Substitutions in an antibody Fv against a 10 kDa chaperonin

The target is a 10 kDa chaperonin from a marine sediment metagenome.

Target sequence: MKLRPLHDYILVDQPQAKNISYGGIIIAGDQEKPLRGTVLEVGPGRFFCDKRIKPTVKVGDTVLFGKSVGEEVELDSNTTIFVLRETQILAVVE

The starting heavy-chain and light-chain variable domains: VH: QVQLVQSGAEVKKPGSSVKVSCKASGGNLNDYRVSWVRQAPGQGLEWMGGIRAYNDFENYAQKFQGRVTITADESSAYMELSSLRSEDTAVYYCATDSSDYYHFAFAYWGQGTLVTVSS VL: DIQMTQSPSTLSASVGDRVTITCRASQNIDNRLAWYQQKPGKAPNLLIYKASNLETGVPSRFSGSGSGTEFTLTISSLQPDDLATYYCQQGNMPWTFGQGTKVEVK

Backbone model:
Amino acid sequence: MKLRPLHDYILVDQPQAKNISYGGIIIAGDQEKPLRGTVLEVGPGRFFCDKRIKPTVKVGDTVLFGKSVGEEVELDSNTTIFVLRETQILAVVE
Amino acid sequence: QVQLVQSGAEVKKPGSSVKVSCKASGGNLNDYRVSWVRQAPGQGLEWMGGIRAYNDFENYAQKFQGRVTITADESSAYMELSSLRSEDTAVYYCATDSSDYYHFAFAYWGQGTLVTVSS
Amino acid sequence: DIQMTQSPSTLSASVGDRVTITCRASQNIDNRLAWYQQKPGKAPNLLIYKASNLETGVPSRFSGSGSGTEFTLTISSLQPDDLATYYCQQGNMPWTFGQGTKVEVK
Repeated sequence: MKLRPLHDYILVDQPQAKNISYGGIIIAGDQEKPLRGTVLEVGPGRFFCDKRIKPTVKVGDTVLFGKSVGEEVELDSNTTIFVLRETQILAVVE
Repeated sequence: QVQLVQSGAEVKKPGSSVKVSCKASGGNLNDYRVSWVRQAPGQGLEWMGGIRAYNDFENYAQKFQGRVTITADESSAYMELSSLRSEDTAVYYCATDSSDYYHFAFAYWGQGTLVTVSS
Repeated sequence: DIQMTQSPSTLSASVGDRVTITCRASQNIDNRLAWYQQKPGKAPNLLIYKASNLETGVPSRFSGSGSGTEFTLTISSLQPDDLATYYCQQGNMPWTFGQGTKVEVK
């Protein structure tokens, strides 16, 4: 399956929460923190005043976004991604 | 299944530029990320950069930043490398990801273009 | 950039042998690893994607395993046609390759 994001949609890989199991303990921080992920694909941008406004994130960027935003999409049993609008991205991690 | 055909071998002098083309058939490059990978004689593979044609976003390896320009449309991709040096002598490949975009791999490769840089 | 280190650099084996090539990433790459076969004078040919998935048309004697930072390509029964150089490649931008493993058949 191949997705081609439209407008200002951004496809983001859900990083494996680094099996946070130091000594077998699951850390609940995932539910209370912004998610981070790697940008897989960037849409062409939204039109504004007859011009296409290219998103500022790039493929390969690590981005932060809120846990309750966007759409989680399962592409197959081993591949899950998030589909976000550019405005739902909080920051690029440097 | 996309097929990639590259332009022919080139001999260039140091300080000049080379532009290699990559023509797609059996598919539309807007559906792929096109990358350029080179291989110096007897050496390994080195990713130079790539472009997603439908949104015109390009990425370059830091080593080539400022010297390489990659462009593409739905049928062809181009890589231009400037300020050539003898160590740029290599076979240059264009390559695309699979039709399933999230394989993170290069499924389709051109035949390669030898660029020789010599005095 | 993520560094990819392959071992061994050169490997000699007999027809029918089980051959193992390893690839180590300098940081976690999850399952974003591909393996390629390259024969002299030819473009690389994709064998394995996402660490363990066999590309269409690749013989079943090839298999891949691993995740995180350690990955393995296995040829269960080496054939004469498997004389080639093998490369691993990690699938996070910027994309990087291992230095290659040359496999020679005795």

The site combines the target's N-terminal segment (M1 to L6), strand residues including L11, D13, L40, E41, V42 and L75, and a loop from K54 to V59. Numbering runs sequentially along each chain, not by an antibody scheme. All structures here are computed, so every binding effect is a prediction, not a measurement. Each mutant is compared with the parent sequence, the best design up to that point.

Mutant 1. After heavy-chain D100S and Y102F, the binder is predicted to lose affinity relative to the parent sequence. In CDR-H3, Y102 packs against target L40, L75 and T79, while D100 has no steady contact. The mutant cannot be placed reliably, leaving it unclear whether the missing hydroxyl or the missing charge matters.

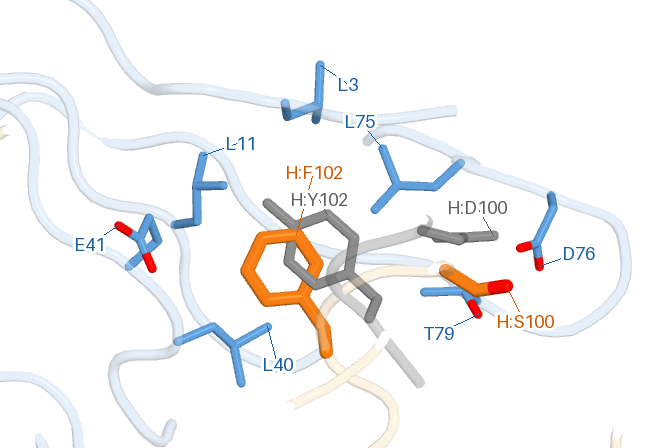
Heavy-chain Y102F and D100S near target L40, E41 and L75, with old side chains gray, new ones orange and target residues blue. The close-ups each come from a single predicted structure, whose polar contacts are dashed; the text counts only contacts that most of the models share.

Mutant 2. With heavy-chain Y54I and F104P included, the binder is expected to underperform the parent sequence. Y54, in CDR-H2, lies against target R4 and P5 and hydrogen-bonds to E41 and the P5 and V42 backbone; heavy-chain F104 rests on target L40. No dependable pose emerges, but isoleucine has no hydrogen-bonding side chain and proline may distort CDR-H3.

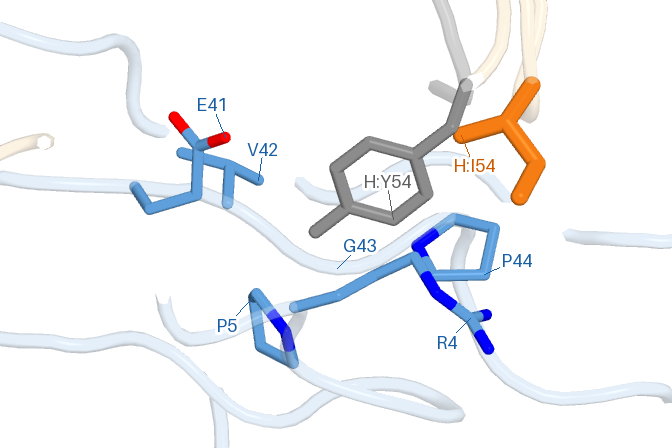
Heavy-chain Y54I with target R4, P5, E41 and V42.

Mutant 3. The form with heavy-chain R52N and Y102T and light-chain M93F is predicted to grip the target less tightly. The substitutions remove the arginine that pairs with target E41, the ring on target L40 and L75, and the methionine against target V59 and G60. The pose is uncertain, and any of the three could be responsible.

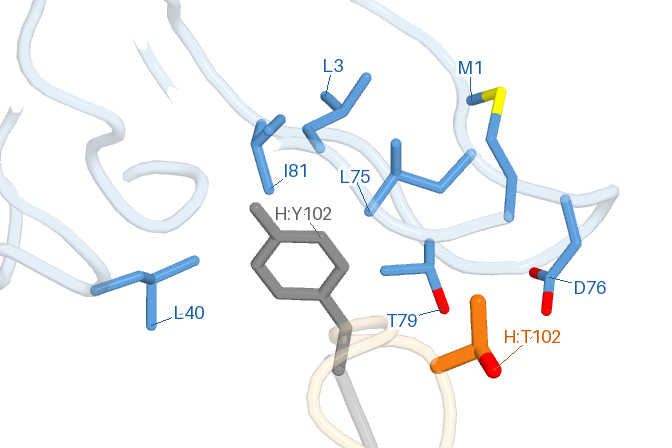
Heavy-chain Y102T with target L40, L75 and T79.

Mutant 4. After heavy-chain Y32N and Y54M, computed affinity falls below that of the parent sequence. Heavy-chain Y32 only grazes target K2, so the well-connected Y54 is the likelier loss, since methionine offers neither ring nor hydroxyl. Without a trustworthy pose, this remains an inference.

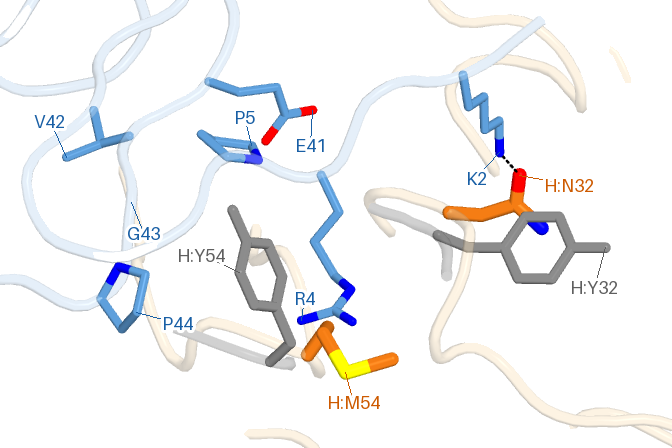
Heavy-chain Y54M and Y32N with target K2, R4, P5 and E41.

Mutant 5. With heavy-chain S98G and Y101F and light-chain K50R included, the binder is expected to track the parent sequence closely. Heavy-chain F101 gives up tyrosine's hydrogen bond to target E41 and its packing on K2, but reaches L11 and L40. Light-chain R50 gains a salt bridge to target D76, while heavy-chain G98 loses a faint touch on target K2. Gains and losses seem to cancel, and the parent stays.

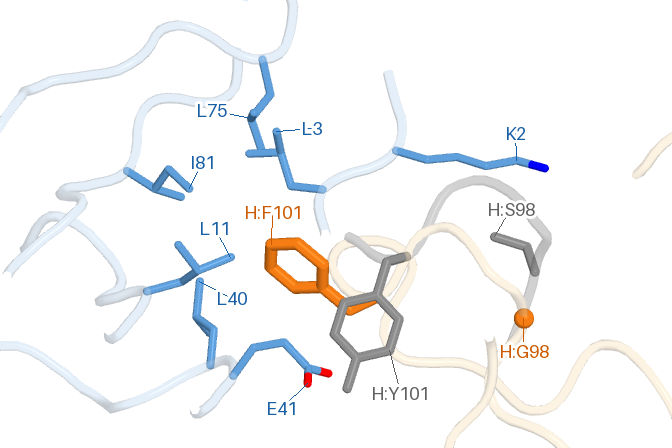
Heavy-chain Y101F and S98G with target K2, L11, L40 and E41.

Mutant 6. The heavy-chain R33Y, Y101H form is predicted to grip the target more tightly. In CDR-H1, Y33 packs on target V59, which arginine only brushed, and a ring plausibly suits that nonpolar side chain. Heavy-chain H101 largely withdraws from the interface, while its neighbor Y102 gains packing on target K2 and E41 and heavy-chain D100 forms a backbone hydrogen bond with target M1. Both substitutions enter the parent sequence.

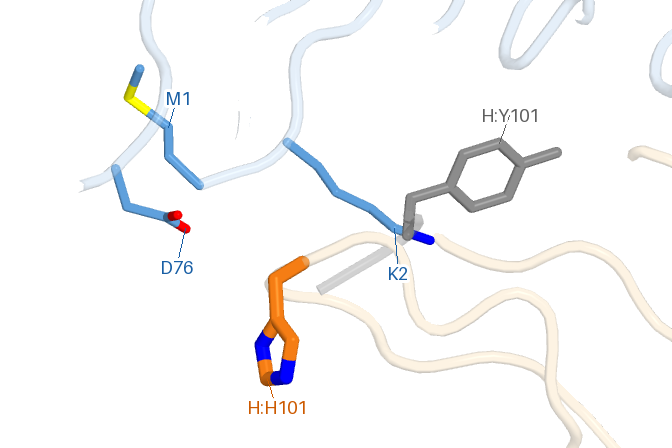
Heavy-chain Y101H with target M1, K2 and D76, the old binder overlaid on the new pose.

Mutant 7. After heavy-chain D97E alone, the binder is predicted to lose affinity. D97 forms a salt bridge with target K2. Glutamate keeps the charge, yet the mutant has no reliable pose, suggesting that one extra methylene spoils the pairing or the shape of CDR-H3.

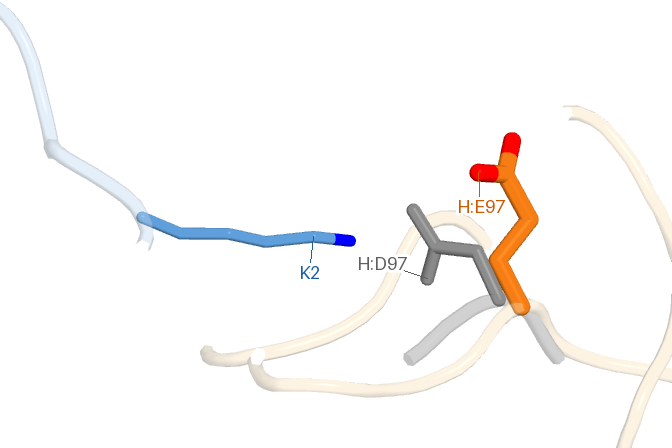
Heavy-chain D97E beside target K2.

Mutant 8. As long as heavy-chain Y33F and F57I are included together, predicted binding stays level with the parent sequence. F33 still packs on target V59, so that contact needs no hydroxyl. Heavy-chain I57 keeps target V42 and K54 and trades P55 for K58, a similar spread of packing. Neither substitution is retained.

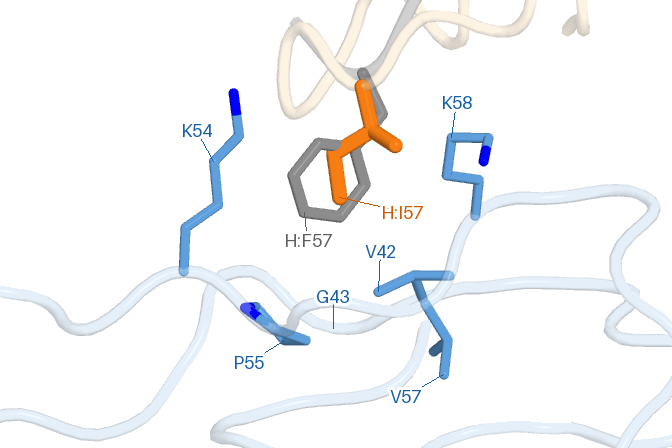
Heavy-chain F57I with target V42, K54, P55 and K58.

Mutant 9. The heavy-chain F57D, H101S form is modelled as gripping the target more tightly. Where phenylalanine lay on target V42, K54 and P55, aspartate packs on K58 and V59 and hydrogen-bonds to the V59 backbone. A short polar group may suit this loop's exposed backbone. Heavy-chain S101 stays as peripheral as histidine was. Both carry forward, their contributions unseparated.

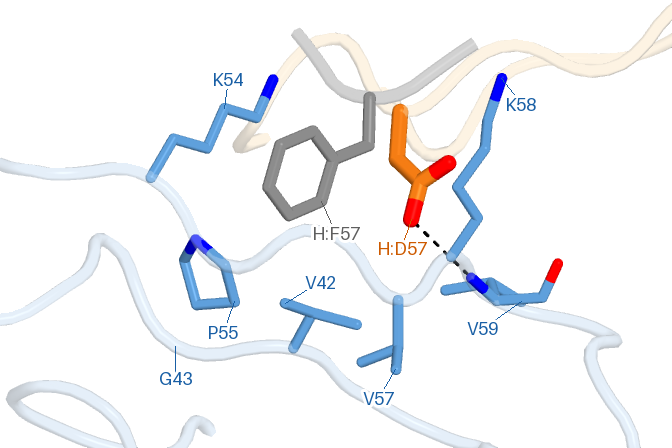
Heavy-chain F57D with target V42, K54, K58 and V59.

Mutant 10. After heavy-chain Y33L, S101A and Y102W, predicted affinity drops below that of the parent sequence. Heavy-chain L33 and D57 both lose packing on target V59, and heavy-chain A101 remains marginal. Heavy-chain W102 adds packing on target L3, L11 and I81 and keeps a hydrogen bond to E41, but lacks tyrosine's bond to the L3 backbone. The looser hold on V59 may outweigh the added packing.

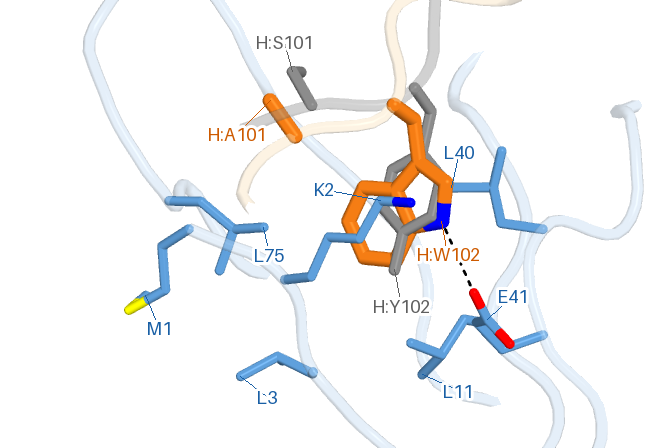
Heavy-chain Y102W and S101A with target K2, L11, L40, E41 and L75.

Mutant 11. With heavy-chain N59Y and Y102V included, the binder is expected to underperform the parent sequence by a wide margin. Heavy-chain N59 hydrogen-bonds to the backbone of target V59, where tyrosine may be too bulky. Valine is probably too small to span target K2, L40, E41 and L75 as heavy-chain Y102 does. No credible pose is available to check either idea.

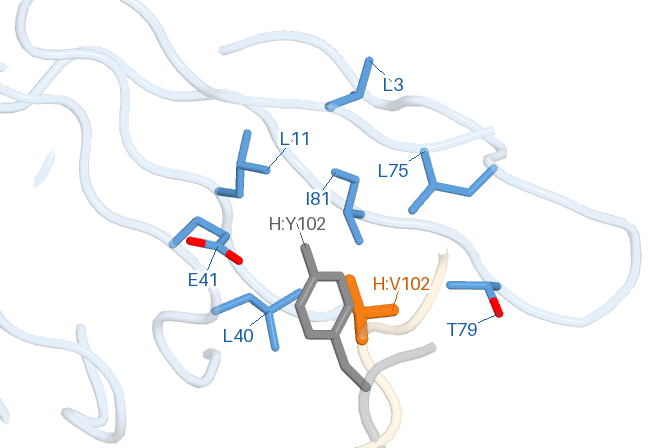
Heavy-chain Y102V with target L11, L40, E41 and L75.

Mutant 12. The heavy-chain D57N, Y102E form is predicted to grip the target far less tightly. Asparagine could in principle keep the hydrogen bond to target V59. Glutamate looks more damaging, since it would put negative charge among the target's leucines and beside E41, though the modelled placement is too uncertain to confirm this.

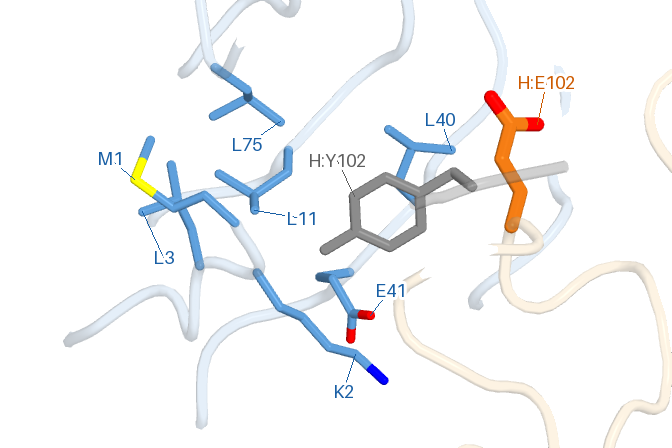
Heavy-chain Y102E with target L11, L40, E41 and L75.

Mutant 13. After heavy-chain Y33L and Y102K, the binder shows a large computed loss in affinity. The rings on target V59 and the L40 patch are both gone, and no clear pose remains. Lysine might pair with target E41, but it would also sit near K2 and cover the leucines poorly.

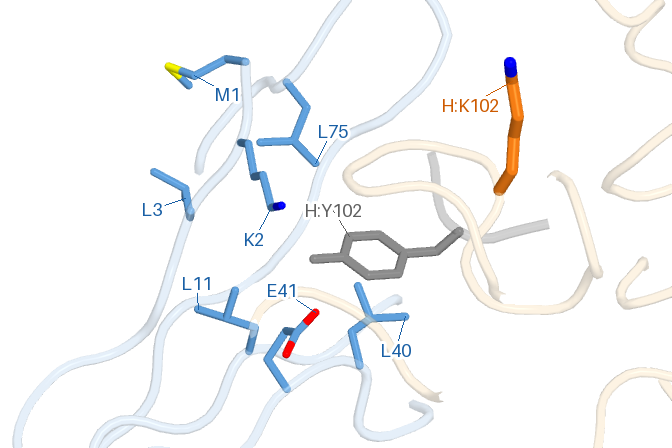
Heavy-chain Y102K with target K2, L40, E41 and L75.

Mutant 14. With heavy-chain Y32Q and N59I included, the binder is expected to fall far short of the parent sequence. Isoleucine cannot reproduce asparagine's side-chain hydrogen bonding at the target V59 backbone. Heavy-chain Y32 hardly meets target K2 but could support its own loop. The pose is unresolved, and so is the blame.

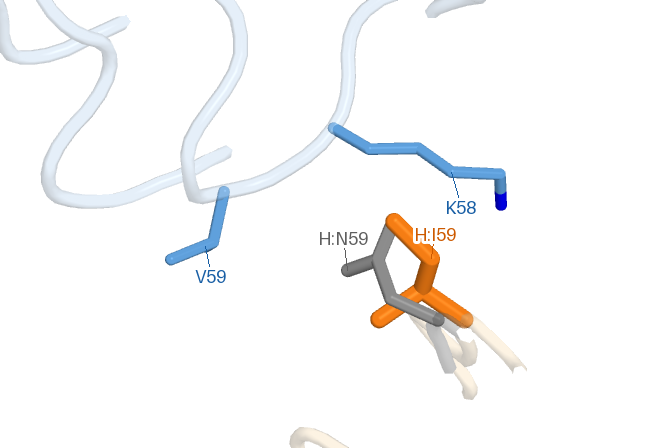
Heavy-chain N59I beside target K58 and V59.

Mutant 15. The heavy-chain N55S, D57N, Y102W form is predicted to grip the target more tightly. S55 keeps the hydrogen bond to the target V42 backbone. Heavy-chain N57, whose amide can both donate and accept, bonds to the backbone of target V57 as well as V59, and heavy-chain D56 gains a salt bridge to target K54. Heavy-chain W102 adds target L11 and still bonds to E41, though not to the L3 backbone. All three carry forward, which suggests that Y102W in mutant 10 and D57N in mutant 12 were let down by their companions.

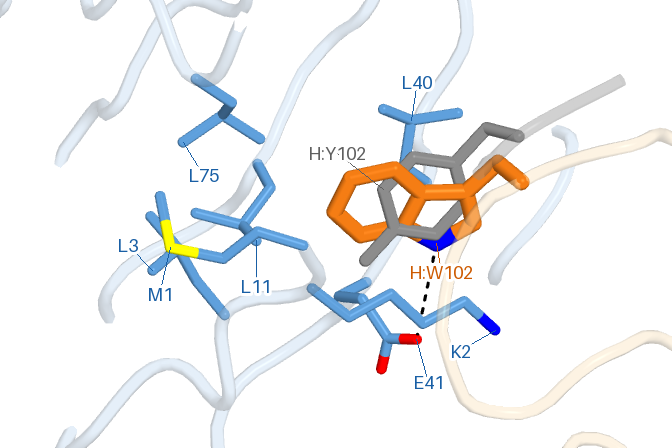
Heavy-chain Y102W with target K2, L11, L40, E41 and L75.

Mutant 16. After heavy-chain D31Q alone, the binder is predicted to gain affinity over the parent sequence. The salt bridge from D31 to target R4 disappears, and glutamine makes no steady contact. Heavy-chain Y54, however, now hydrogen-bonds to R4, so releasing the arginine may let it settle against the tyrosine. The substitution is kept.

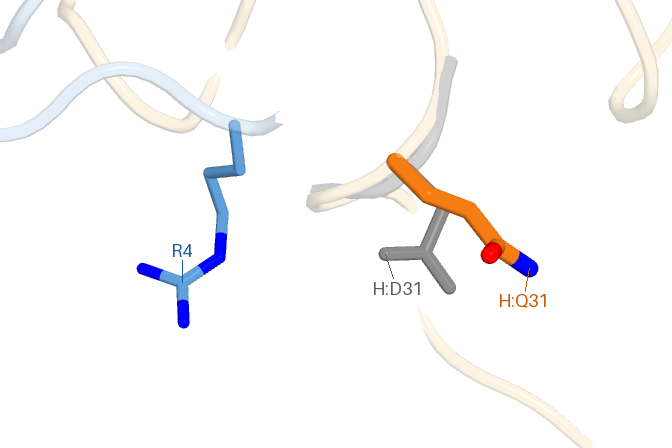
Heavy-chain D31Q beside target R4.

Mutant 17. With heavy-chain Y54F, S55G and E58R included, the binder is expected to underperform the parent sequence. F54 still packs on target R4 but loses P44 and the hydrogen bonds to R4 and the P5 backbone. Heavy-chain G55 bonds to target K54 instead of V42, and heavy-chain R58 forfeits salt bridges to target K54 and K58. Heavy-chain W102 also loses target E41 and L75. These combined losses plausibly explain the decline.

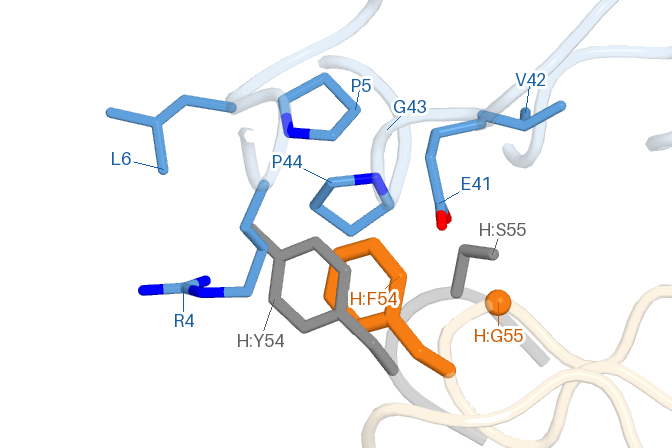
Heavy-chain Y54F and S55G with target R4, P5, V42 and P44.

Mutant 18. The form with heavy-chain Y33W and Y54K and light-chain M93K is predicted to grip the target far less tightly. Heavy-chain W33 still packs on target V59, but the new heavy-chain lysine loses tyrosine's hydrogen bonds and brings positive charge close to target R4. Light-chain K93 trades packing on target V59 and G60 for a salt bridge to D61. Repulsion and lost packing probably both contribute.

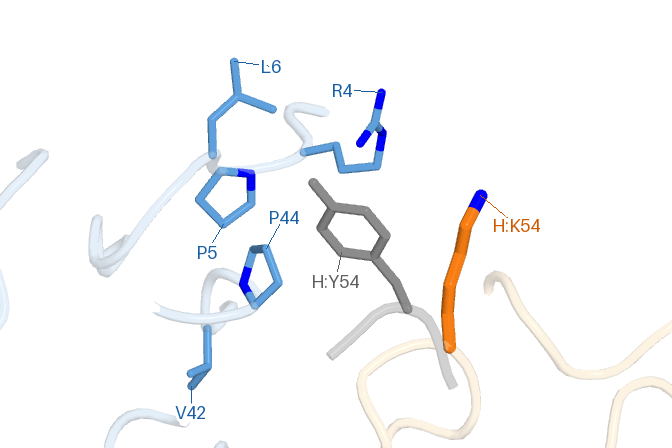
Heavy-chain Y54K with target R4, P5 and P44.

The best design is mutant 16, which differs from the start by heavy-chain D31Q, R33Y, N55S, F57N, Y101S and Y102W. It is predicted to bind far better than the start, with moderate confidence in its modelled interface.

Final sequence: VH: QVQLVQSGAEVKKPGSSVKVSCKASGGNLNQYYVSWVRQAPGQGLEWMGGIRAYSDNENYAQKFQGRVTITADESSAYMELSSLRSEDTAVYYCATDSSDSWHFAFAYWGQGTLVTVSS VL: DIQMTQSPSTLSASVGDRVTITCRASQNIDNRLAWYQQKPGKAPNLLIYKASNLETGVPSRFSGSGSGTEFTLTISSLQPDDLATYYCQQGNMPWTFGQGTKVEVK

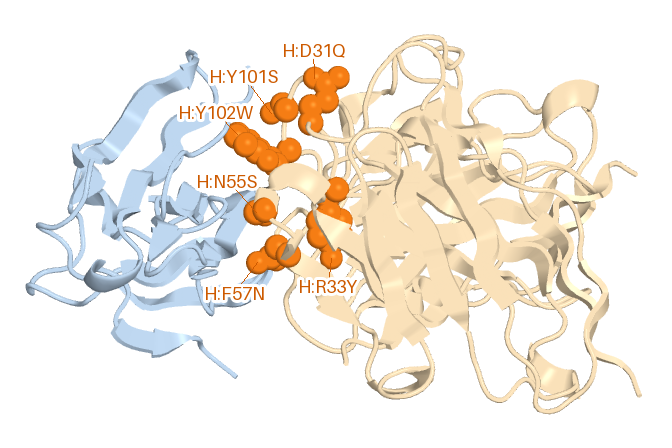
The final complex, with the target pale blue, the binder pale orange and side chains that differ from the start as orange spheres.

Against this target, the predictions favor a large aromatic with a hydrogen-bond donor at heavy-chain 102, covering target L11, L40 and L75 while bonding to E41. Heavy-chain F104 adds packing on L40, and heavy-chain R52 pairs with E41. At the target's N-terminus they favor tyrosine at heavy-chain 54, aspartate over glutamate at 97 and glutamine over aspartate at 31. Heavy-chain 101 can be small.

Along the target's V42 and its K54 to V59 loop, the predictions favor short polar side chains at heavy-chain 55, 57 and 59 for backbone hydrogen bonds, with acids at 56 and 58 facing the lysines. An aromatic at heavy-chain 33 and light-chain M93 cover target V59, and light-chain R32 pairs with target D13.

The predictions disfavor small or charged residues at heavy-chain 102, leucine at 33, replacement of Y54 or N59, and positive charge facing target R4, K54 or K58. Apart from D31Q and D97E, these preferences are inferred from combined substitutions or from modelled contacts alone.